Substitutions in a Nanobody Against a YCII-Related Domain Protein

The target is the YCII-related domain-containing protein from Flaviaesturariibacter, and its sequence is: MFLINLTYRVAPDEVDRHLDAHRVFLERGYADGHFICSGPKAPRTGGIILARGDYDSIMRLIAEDPFYVHSVAEYHLQEFQPTMWAKGFDLTPGPSPGGEG
The binder is a nanobody, numbered like the target sequentially from its first residue, and its starting sequence is: QVQLVESGGSLVQPGGSLRLSCAASGRTSSIVSMGWFRQAPGKEREFVAAIIWVAGAPNYADSAKGRFTLSRDNTKNTVYLQMNSLKPDDTAVYYCAAIDRSHGVVFGGNYAYWGQGTQVTVSS

Predicted starting complex, target first:
């Protein structure tokens, strides 16, 4: 799993100019099953996206983000392996690649 | 460990064109993004363009949009900056830079690897 950490490089007015397009990007990420949750930081210095997928798939998604295309944000990607989660929130990846048949 | 070597910097007249190249060697499979920065005398280094390697998707500073084109050649681990309609304000040392996977940064942060720079001079 990946934590995608966005830090804004531009003033809030410039962020807002691209925000609707960024939300359309987020909707695609949710629809294809990559994005689990996302939201603005507090204070509003950026955003966080919690995602699953392989590294290359996540990188290709970032490249589609209007915030990337328009240089709105810096991106930091932290990979982690969830081993614990709340009841009803299974964050494990899909079937393991090591489960060969 | 990645090494970056730039080439193509030259003296050119206003309105002219140049193509810069940056070849990466070493542990190039770890490269996440590559890009170009420039620094004019007495100014801070500024972002010009960068590409997320796996997607081939470039991003440009406002000063570069419409005039510069960043592309890659996967087989040579090389990025190219095609600069058209050059102006005296484009005069600078152009640096190639790269981010690798081990730093977590994908775009916009501190670049881990830097070339020696190549001089571009736009003057009549």
């Amino acid at each position: 799993m990946f934590l995608i950490n966005l830090t804004y490089r531009v003033a809030p007015d410039e962020v807002d100019r691209h925000l609707d397009a960024h939300r359309v990007f987020l909707e695609r990420g949710y629809a294809d099953g990559h994005f689990i949750c996302s939201g603005p930081k507090a204070p509003r210095t950026g955003g966080i996206i919690l995602a699953r997928g392989d590294y290359d798939s996540i990188m290709r998604l970032i490249a589609e983000d209007p915030f990337y295309v328009h240089s709105v944000a810096e991106y930091h990607l932290q990979e982690f392996q969830p081993t614990m989660w709340a009841k009803g929130f299974d964050l494990t990846p899909g079937p393991s690649p090591g489960g060969e048949g | 460990q990645v090494q970056l070597v730039e080439s193509g910097g030259s003296l050119v007249q206003p309105g002219g064109s140049l193509r810069l190249s940056c070849a990466a060697s070493g542990r190039t499979s770890s490269i996440v993004s590559m890009g170009w920065f420039r620094q004019a005398p007495g100014k801070e280094r500024e972002f010009v363009a960068a590409i997320i390697w796996v997607a081939g998707a470039p991003n440009y500073a406002d000063s570069a949009k419409g005039r510069f084109t960043l592309s890659r050649d996967n087989t040579k681990n090389t990025v190219y900056l095609q600069m058209n309609s050059l102006k005296p304000d484009d005069t600078a040392v152009y640096y190639c830079a790269a981010i690798d996977r081990s730093h977590g940064v994908v775009f916009g942060g501190n670049y881990a690897y830097w070339g020696q720079g190549t001089q571009v001079t736009v003057s009549s």
Both the structures and the effects on binding described here are computed from models, and none has been tested by experiment.

The first design carries two substitutions: valine 54 to methionine, in the second CDR loop, and valine 105 to tyrosine, in the third. It is predicted to bind more weakly than the starting nanobody, which remains the best design so far. Val54 packs against the target's Asp56 and Arg60 and forms a backbone hydrogen bond to Arg60; Met54 keeps only the packing on Asp56. Tyr105 gains packing on the target's His76, where Val105 made only slight contact, while the binder's Ile52 loses its contact with Ile62. The longer, more flexible methionine may suit the spot near Arg60 poorly, but the two changes came together and cannot be judged separately.

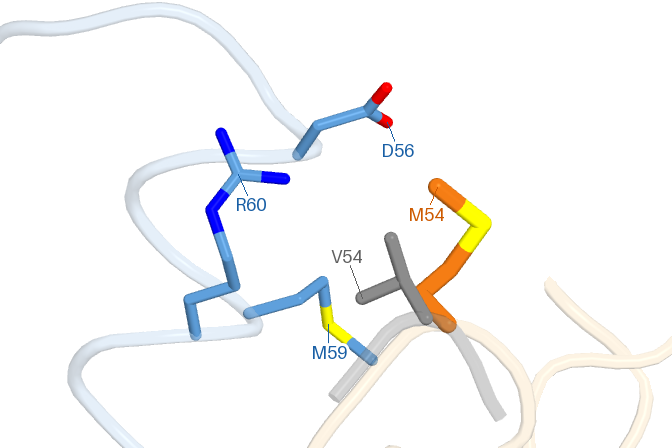
Valine 54 to methionine, with the target's Asp56, Met59 and Arg60; the old side chain is gray, the new one orange and the target's residues blue. Throughout, dashed lines are the polar contacts of just the one model drawn; some don't hold up in repeat predictions, and the text doesn't count them.

The next design replaces asparagine 59 with leucine, near the end of the second CDR loop. It comes out far behind in the prediction, so the starting nanobody is kept. The side chain of Asn59 hydrogen-bonds to the backbone of the target's Tyr68 and Val69 and also to Ser71, and it packs on Tyr68. With leucine, the model no longer places the binder reliably, so there are no new contacts to read. A likely reason is that leucine, being nonpolar, cannot replace any of those hydrogen bonds.

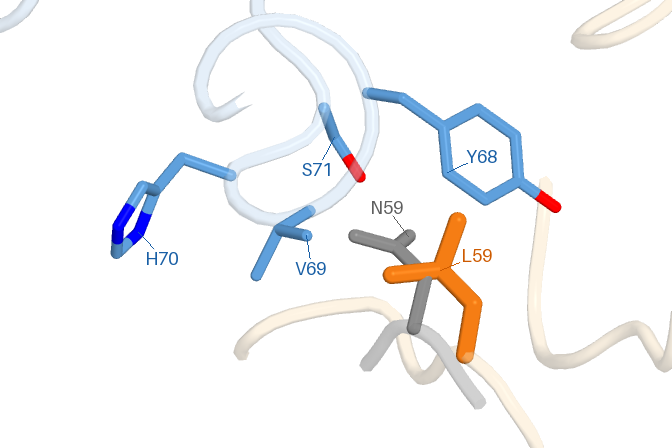
Asparagine 59 to leucine, with the target's Tyr68, Val69, His70 and Ser71.

The same position is then changed from asparagine 59 to glutamate. This too is computed to be strongly unfavorable, and the starting nanobody still stands. The same hydrogen bonds and packing are at stake, and again the binder has no dependable placement. Glutamate is polar, so polarity alone does not seem to be enough here; its negative charge and extra length may be what fails to fit.

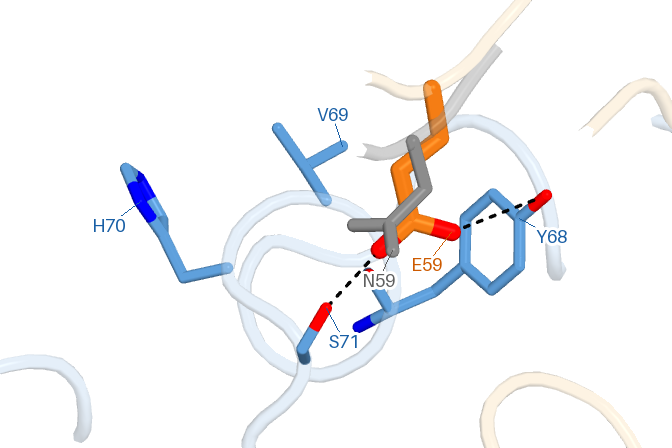
Asparagine 59 to glutamate, with the target's Tyr68, Val69, His70 and Ser71.

Proline 58 to valine, one position earlier in the loop, is the next substitution. It is expected to hurt binding, and the best design so far is unchanged. Neither side chain does more than graze the target's Tyr68, so direct contact explains little. The one listed loss is elsewhere, where the binder's Ile52 gives up its packing on Ile62. Proline is more rigid than valine, and losing that stiffness may let the loop shift.

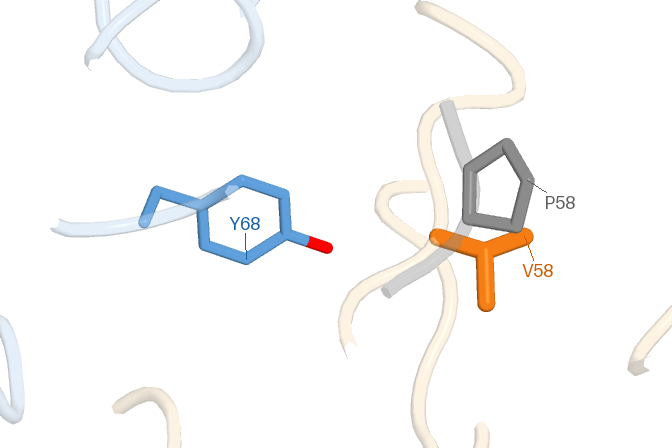
Proline 58 to valine, with the target's Tyr68.

Two substitutions in the second CDR loop follow: valine 54 to alanine and alanine 57 to arginine. Together they are predicted to bind more weakly than the starting nanobody, which is retained. Ala54 makes only slight contact with the target's Asp56, Met59 and Arg60, and the backbone hydrogen bond to Arg60 is gone. Arg57 keeps the backbone hydrogen bond to Tyr68 that Ala57 made and adds packing on Ala63. Meanwhile, Ile52 loses its own backbone hydrogen bond to Tyr68. Alanine is probably too small to cover what valine covered, though the pair does not show how much each change contributes.

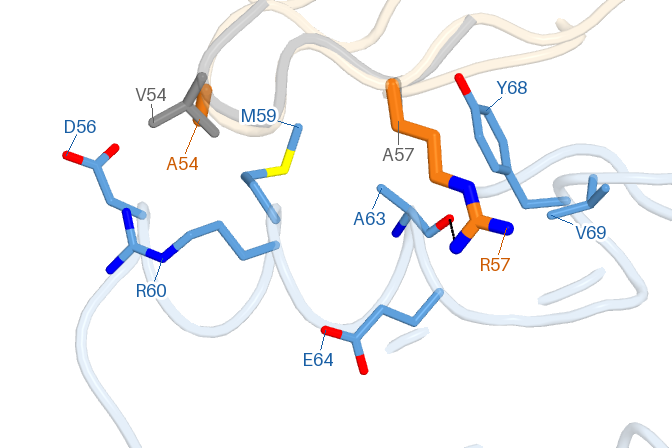
Valine 54 to alanine and alanine 57 to arginine, with the target's Asp56, Met59, Arg60, Ala63, Glu64, Tyr68 and Val69.

The next design combines valine 54 to isoleucine with glycine 108 to proline, the latter in the third CDR loop. It comes out ahead in the prediction and becomes the best design so far, so both substitutions are carried forward. Ile54 still packs on the target's Asp56 and Arg60, although the backbone hydrogen bond to Arg60 is not seen in this model. Pro108 forms a backbone hydrogen bond to Arg9, where Gly108 had only brushed Arg9 and Glu74. Asn59 loses its hydrogen bond to Ser71. The new bond to Arg9 may outweigh these losses, but the gain belongs to the pair.

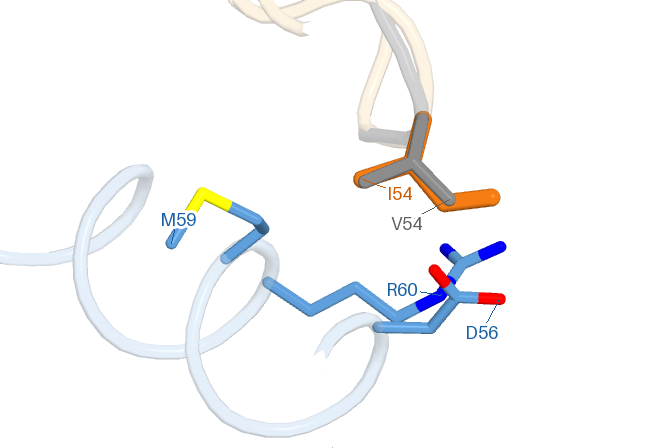
Valine 54 to isoleucine, with the target's Asp56, Met59 and Arg60.

Arginine 101 to tyrosine, early in the third CDR loop, is tried on this new background. The design is computed to be unfavorable and is set aside. Arg101 packs on the target's Tyr55 and forms a salt bridge with Glu79. Tyr101 keeps the packing but not the salt bridge, since tyrosine carries no positive charge to pair with Glu79. That loss is the likely cause.

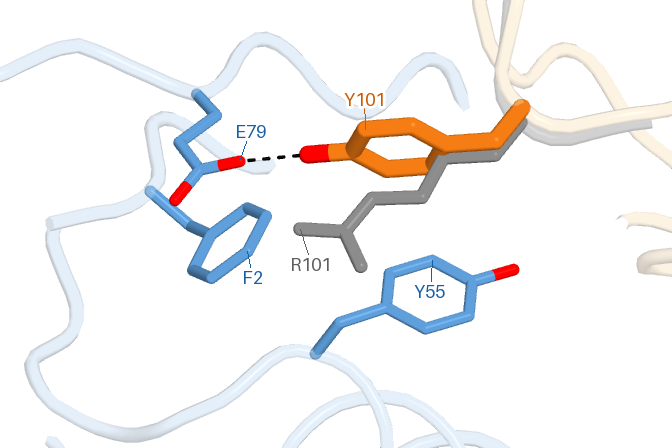
Arginine 101 to tyrosine, with the target's Phe2, Tyr55 and Glu79.

Alanine 57 to glycine removes a single methyl group from the second CDR loop. Even so, it is predicted to bind far more weakly, and the best design so far stays as it was. Ala57 packs on the target's Ala63 and forms a backbone hydrogen bond to Tyr68; Gly57 holds no lasting contact with the target. Glycine has no side chain to pack and leaves the backbone more flexible, which may be why the hydrogen bond disappears as well.

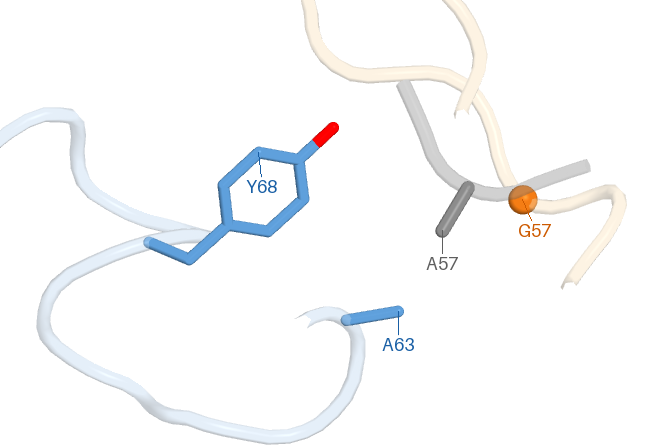
Alanine 57 to glycine, with the target's Ala63 and Tyr68.

The next design returns to position 101, changing arginine 101 to serine. It is expected to hurt binding severely and is not kept. The arginine's packing on the target's Tyr55 and its salt bridge with Glu79 are both at risk, and the model finds no trustworthy placement for the variant. Serine is short and uncharged, so it probably can do neither job.

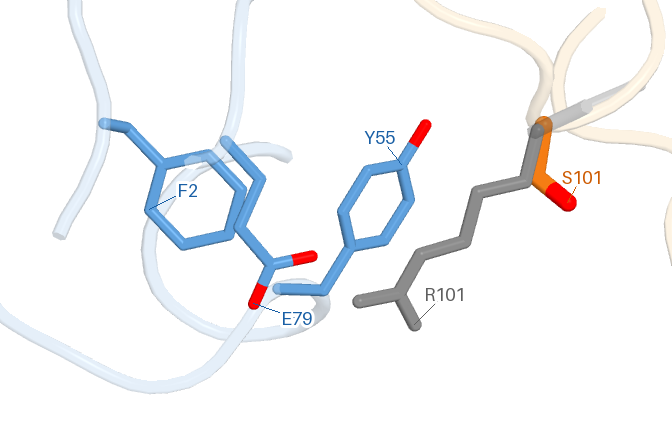
Arginine 101 to serine, with the variant laid onto the earlier design's pose and the target's Phe2, Tyr55 and Glu79 drawn.

Arginine 101 to leucine offers a larger, nonpolar side chain at the same place. It too falls far behind in the prediction, and the best design so far is unchanged. Leu101 still packs on the target's Tyr55, but the salt bridge with Glu79 is lost. Elsewhere, Asn59 regains its hydrogen bond to Ser71 and Ile54 loses its packing on Arg60. As with tyrosine, contact with Tyr55 does not seem to make up for the missing charge.

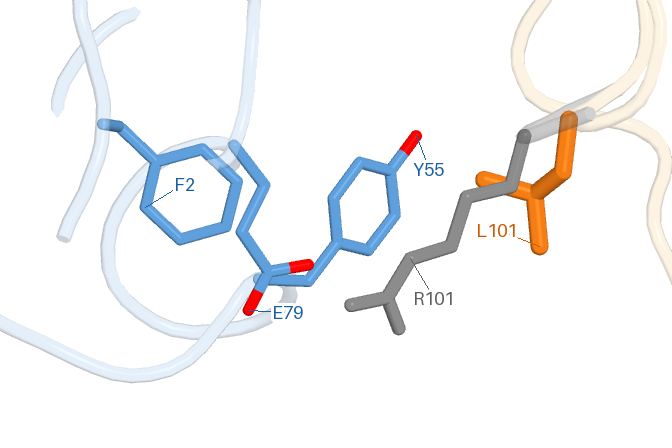
Arginine 101 to leucine, with the target's Phe2, Tyr55 and Glu79.

Valine 106 to asparagine puts a polar side chain in the third CDR loop. The design is predicted to bind more tightly and becomes the best design so far, with Asn106 carried forward. The contacts do not explain why: both valine and asparagine pack on the target's His76, and the only other listed change is a loss, that of Val32's packing on Tyr55.

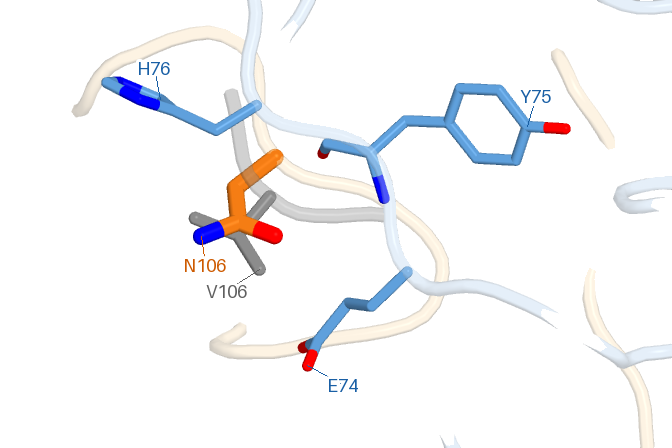
Valine 106 to asparagine, with the target's Glu74, Tyr75 and His76.

Isoleucine 52 to tryptophan, in the second CDR loop, is paired with glycine 109 to tyrosine, in the third. The combination is computed to be highly unfavorable, and neither change is kept. Ile52 packs on the target's Met59, Ala63 and Tyr68 and forms a backbone hydrogen bond to Tyr68, whereas Gly109 only skims Glu74. The double variant has no reliable placement. Tryptophan may be too bulky for the space isoleucine fills, but the tyrosine could also be at fault.

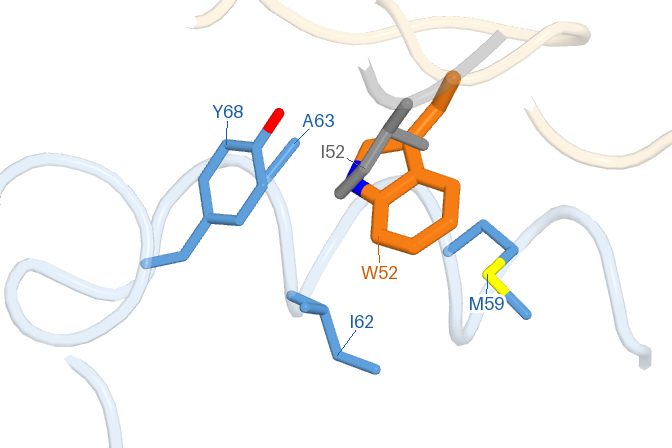
Isoleucine 52 to tryptophan, with the target's Met59, Ile62, Ala63 and Tyr68.

Two changes in the third CDR loop come next: phenylalanine 107 to tryptophan and glycine 109 to lysine. This design is predicted to bind much more weakly, and the best design so far remains in place. Phe107 packs on the target's Met59, Ile62, Tyr68, Tyr75 and Leu77 and shares a backbone hydrogen bond with Tyr75. Trp107 packs only on Glu74, Lys109 finds no stable partner, and Pro108 loses its packing on Tyr68. The larger tryptophan may not fit where phenylalanine sat, though the lysine's share in the result is unknown.

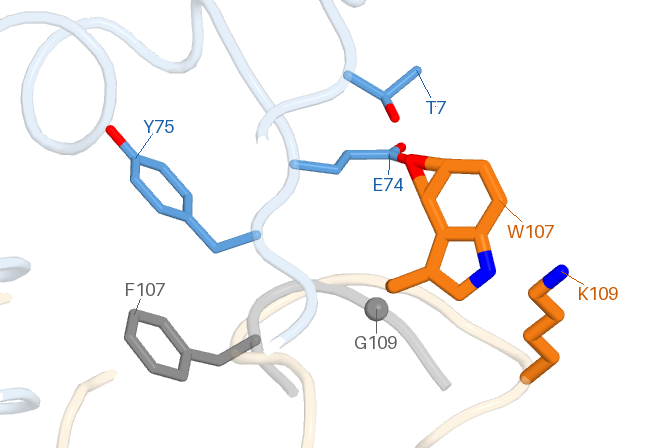
Phenylalanine 107 to tryptophan and glycine 109 to lysine, with the old binder laid onto the new pose and the target's Thr7, Glu74 and Tyr75 drawn.

Valine 105 to isoleucine adds one carbon to a side chain in the third CDR loop. It is expected to help, and the design becomes the best so far, with Ile105 carried forward. Both side chains pack on the target's Tyr55, Met59 and Leu77, and both residues share a backbone hydrogen bond with Leu77. Pro108 loses its packing on Tyr68. The list of partners is the same, so the benefit may come from isoleucine's slightly larger nonpolar surface against them.

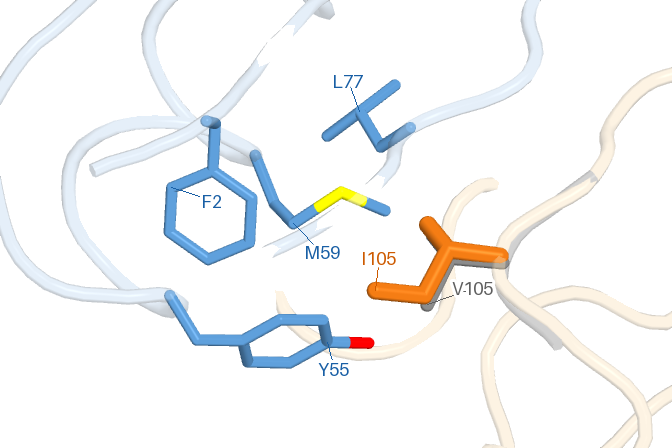
Valine 105 to isoleucine, with the target's Phe2, Tyr55, Met59 and Leu77.

Arginine 101 to serine is now repeated on the improved background. Once more it comes out far behind in the prediction, and Arg101 is retained. The packing on the target's Tyr55 and the salt bridge with Glu79 are again what the arginine provides, and again the variant cannot be placed with confidence. The changes gathered since the earlier attempt do not appear to compensate for the lost charge and length.

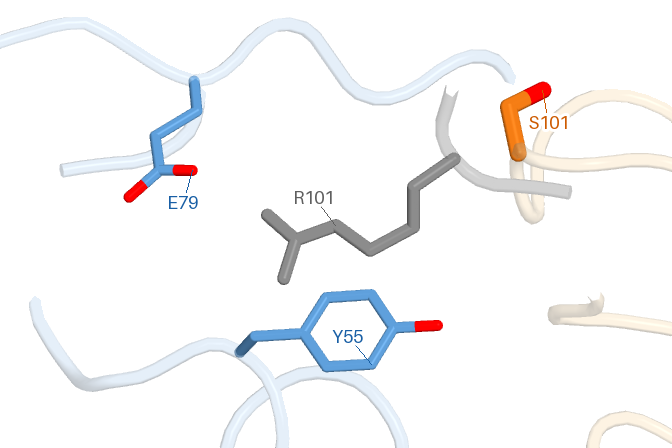
Arginine 101 to serine, with the variant laid onto the earlier design's pose and the target's Tyr55 and Glu79 drawn.

Phenylalanine 107 to leucine tests a smaller nonpolar side chain in the third CDR loop. It is computed to be strongly unfavorable, and the best design so far is kept. Leu107 retains the backbone hydrogen bond with the target's Tyr75 but packs only on Met59, losing Ile62, Tyr68, Tyr75 and Leu77. Val32 gains packing on Tyr55 and Met59, and Ile54 on Arg60, while Ala55, Ile105 and Asn106 lose contacts with Arg60, Met59 and His76 respectively. Leucine lacks the broad aromatic ring, which is probably why it covers so much less.

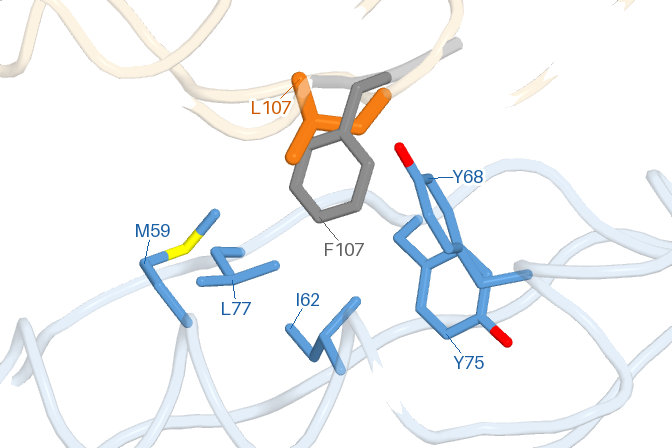
Phenylalanine 107 to leucine, with the target's Met59, Ile62, Tyr68, Tyr75 and Leu77.

The best design overall is therefore the one with Ile54, Ile105, Asn106 and Pro108, and it is predicted to bind far more tightly than the starting nanobody. Its sequence is: QVQLVESGGSLVQPGGSLRLSCAASGRTSSIVSMGWFRQAPGKEREFVAAIIWIAGAPNYADSAKGRFTLSRDNTKNTVYLQMNSLKPDDTAVYYCAAIDRSHGINFPGNYAYWGQGTQVTVSS

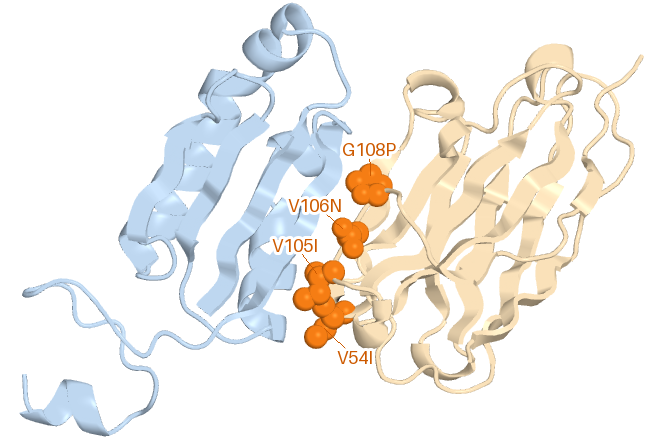
The whole final complex, with the target in pale blue, the binder in pale orange and the side chains that differ from the start as orange spheres.

For this target, the predictions favor a nonpolar center with well-placed polar contacts around it. Phe107 lies at that center, against the target's Met59, Ile62, Tyr68, Tyr75 and Leu77. Leucine there is predicted to be much worse, and tryptophan also failed, though alongside another change. Ile105 supports it on Tyr55, Met59 and Leu77. Ile52 packs nearby, and tryptophan in its place is a doubtful choice, tested only in a pair.

Position 101 needs arginine, which reaches Tyr55 and pairs with Glu79; tyrosine, leucine and serine all lose in the predictions, so contact with Tyr55 alone is not enough. Position 59 needs asparagine for its side-chain hydrogen bonds to the target's backbone, and neither leucine nor glutamate replaces it. Position 57 favors alanine: glycine is far worse, and arginine did poorly in a pair. Proline 58 is also best left alone.

At position 54, isoleucine appears in a favorable pair, while methionine and alanine appear in unfavorable ones, which hints at a preference for a branched, nonpolar side chain. Pro108 shares its credit with Ile54. Asn106 is favored on its own, for reasons the contacts do not reveal. Gly109 was changed only in failing pairs, so its own importance remains open.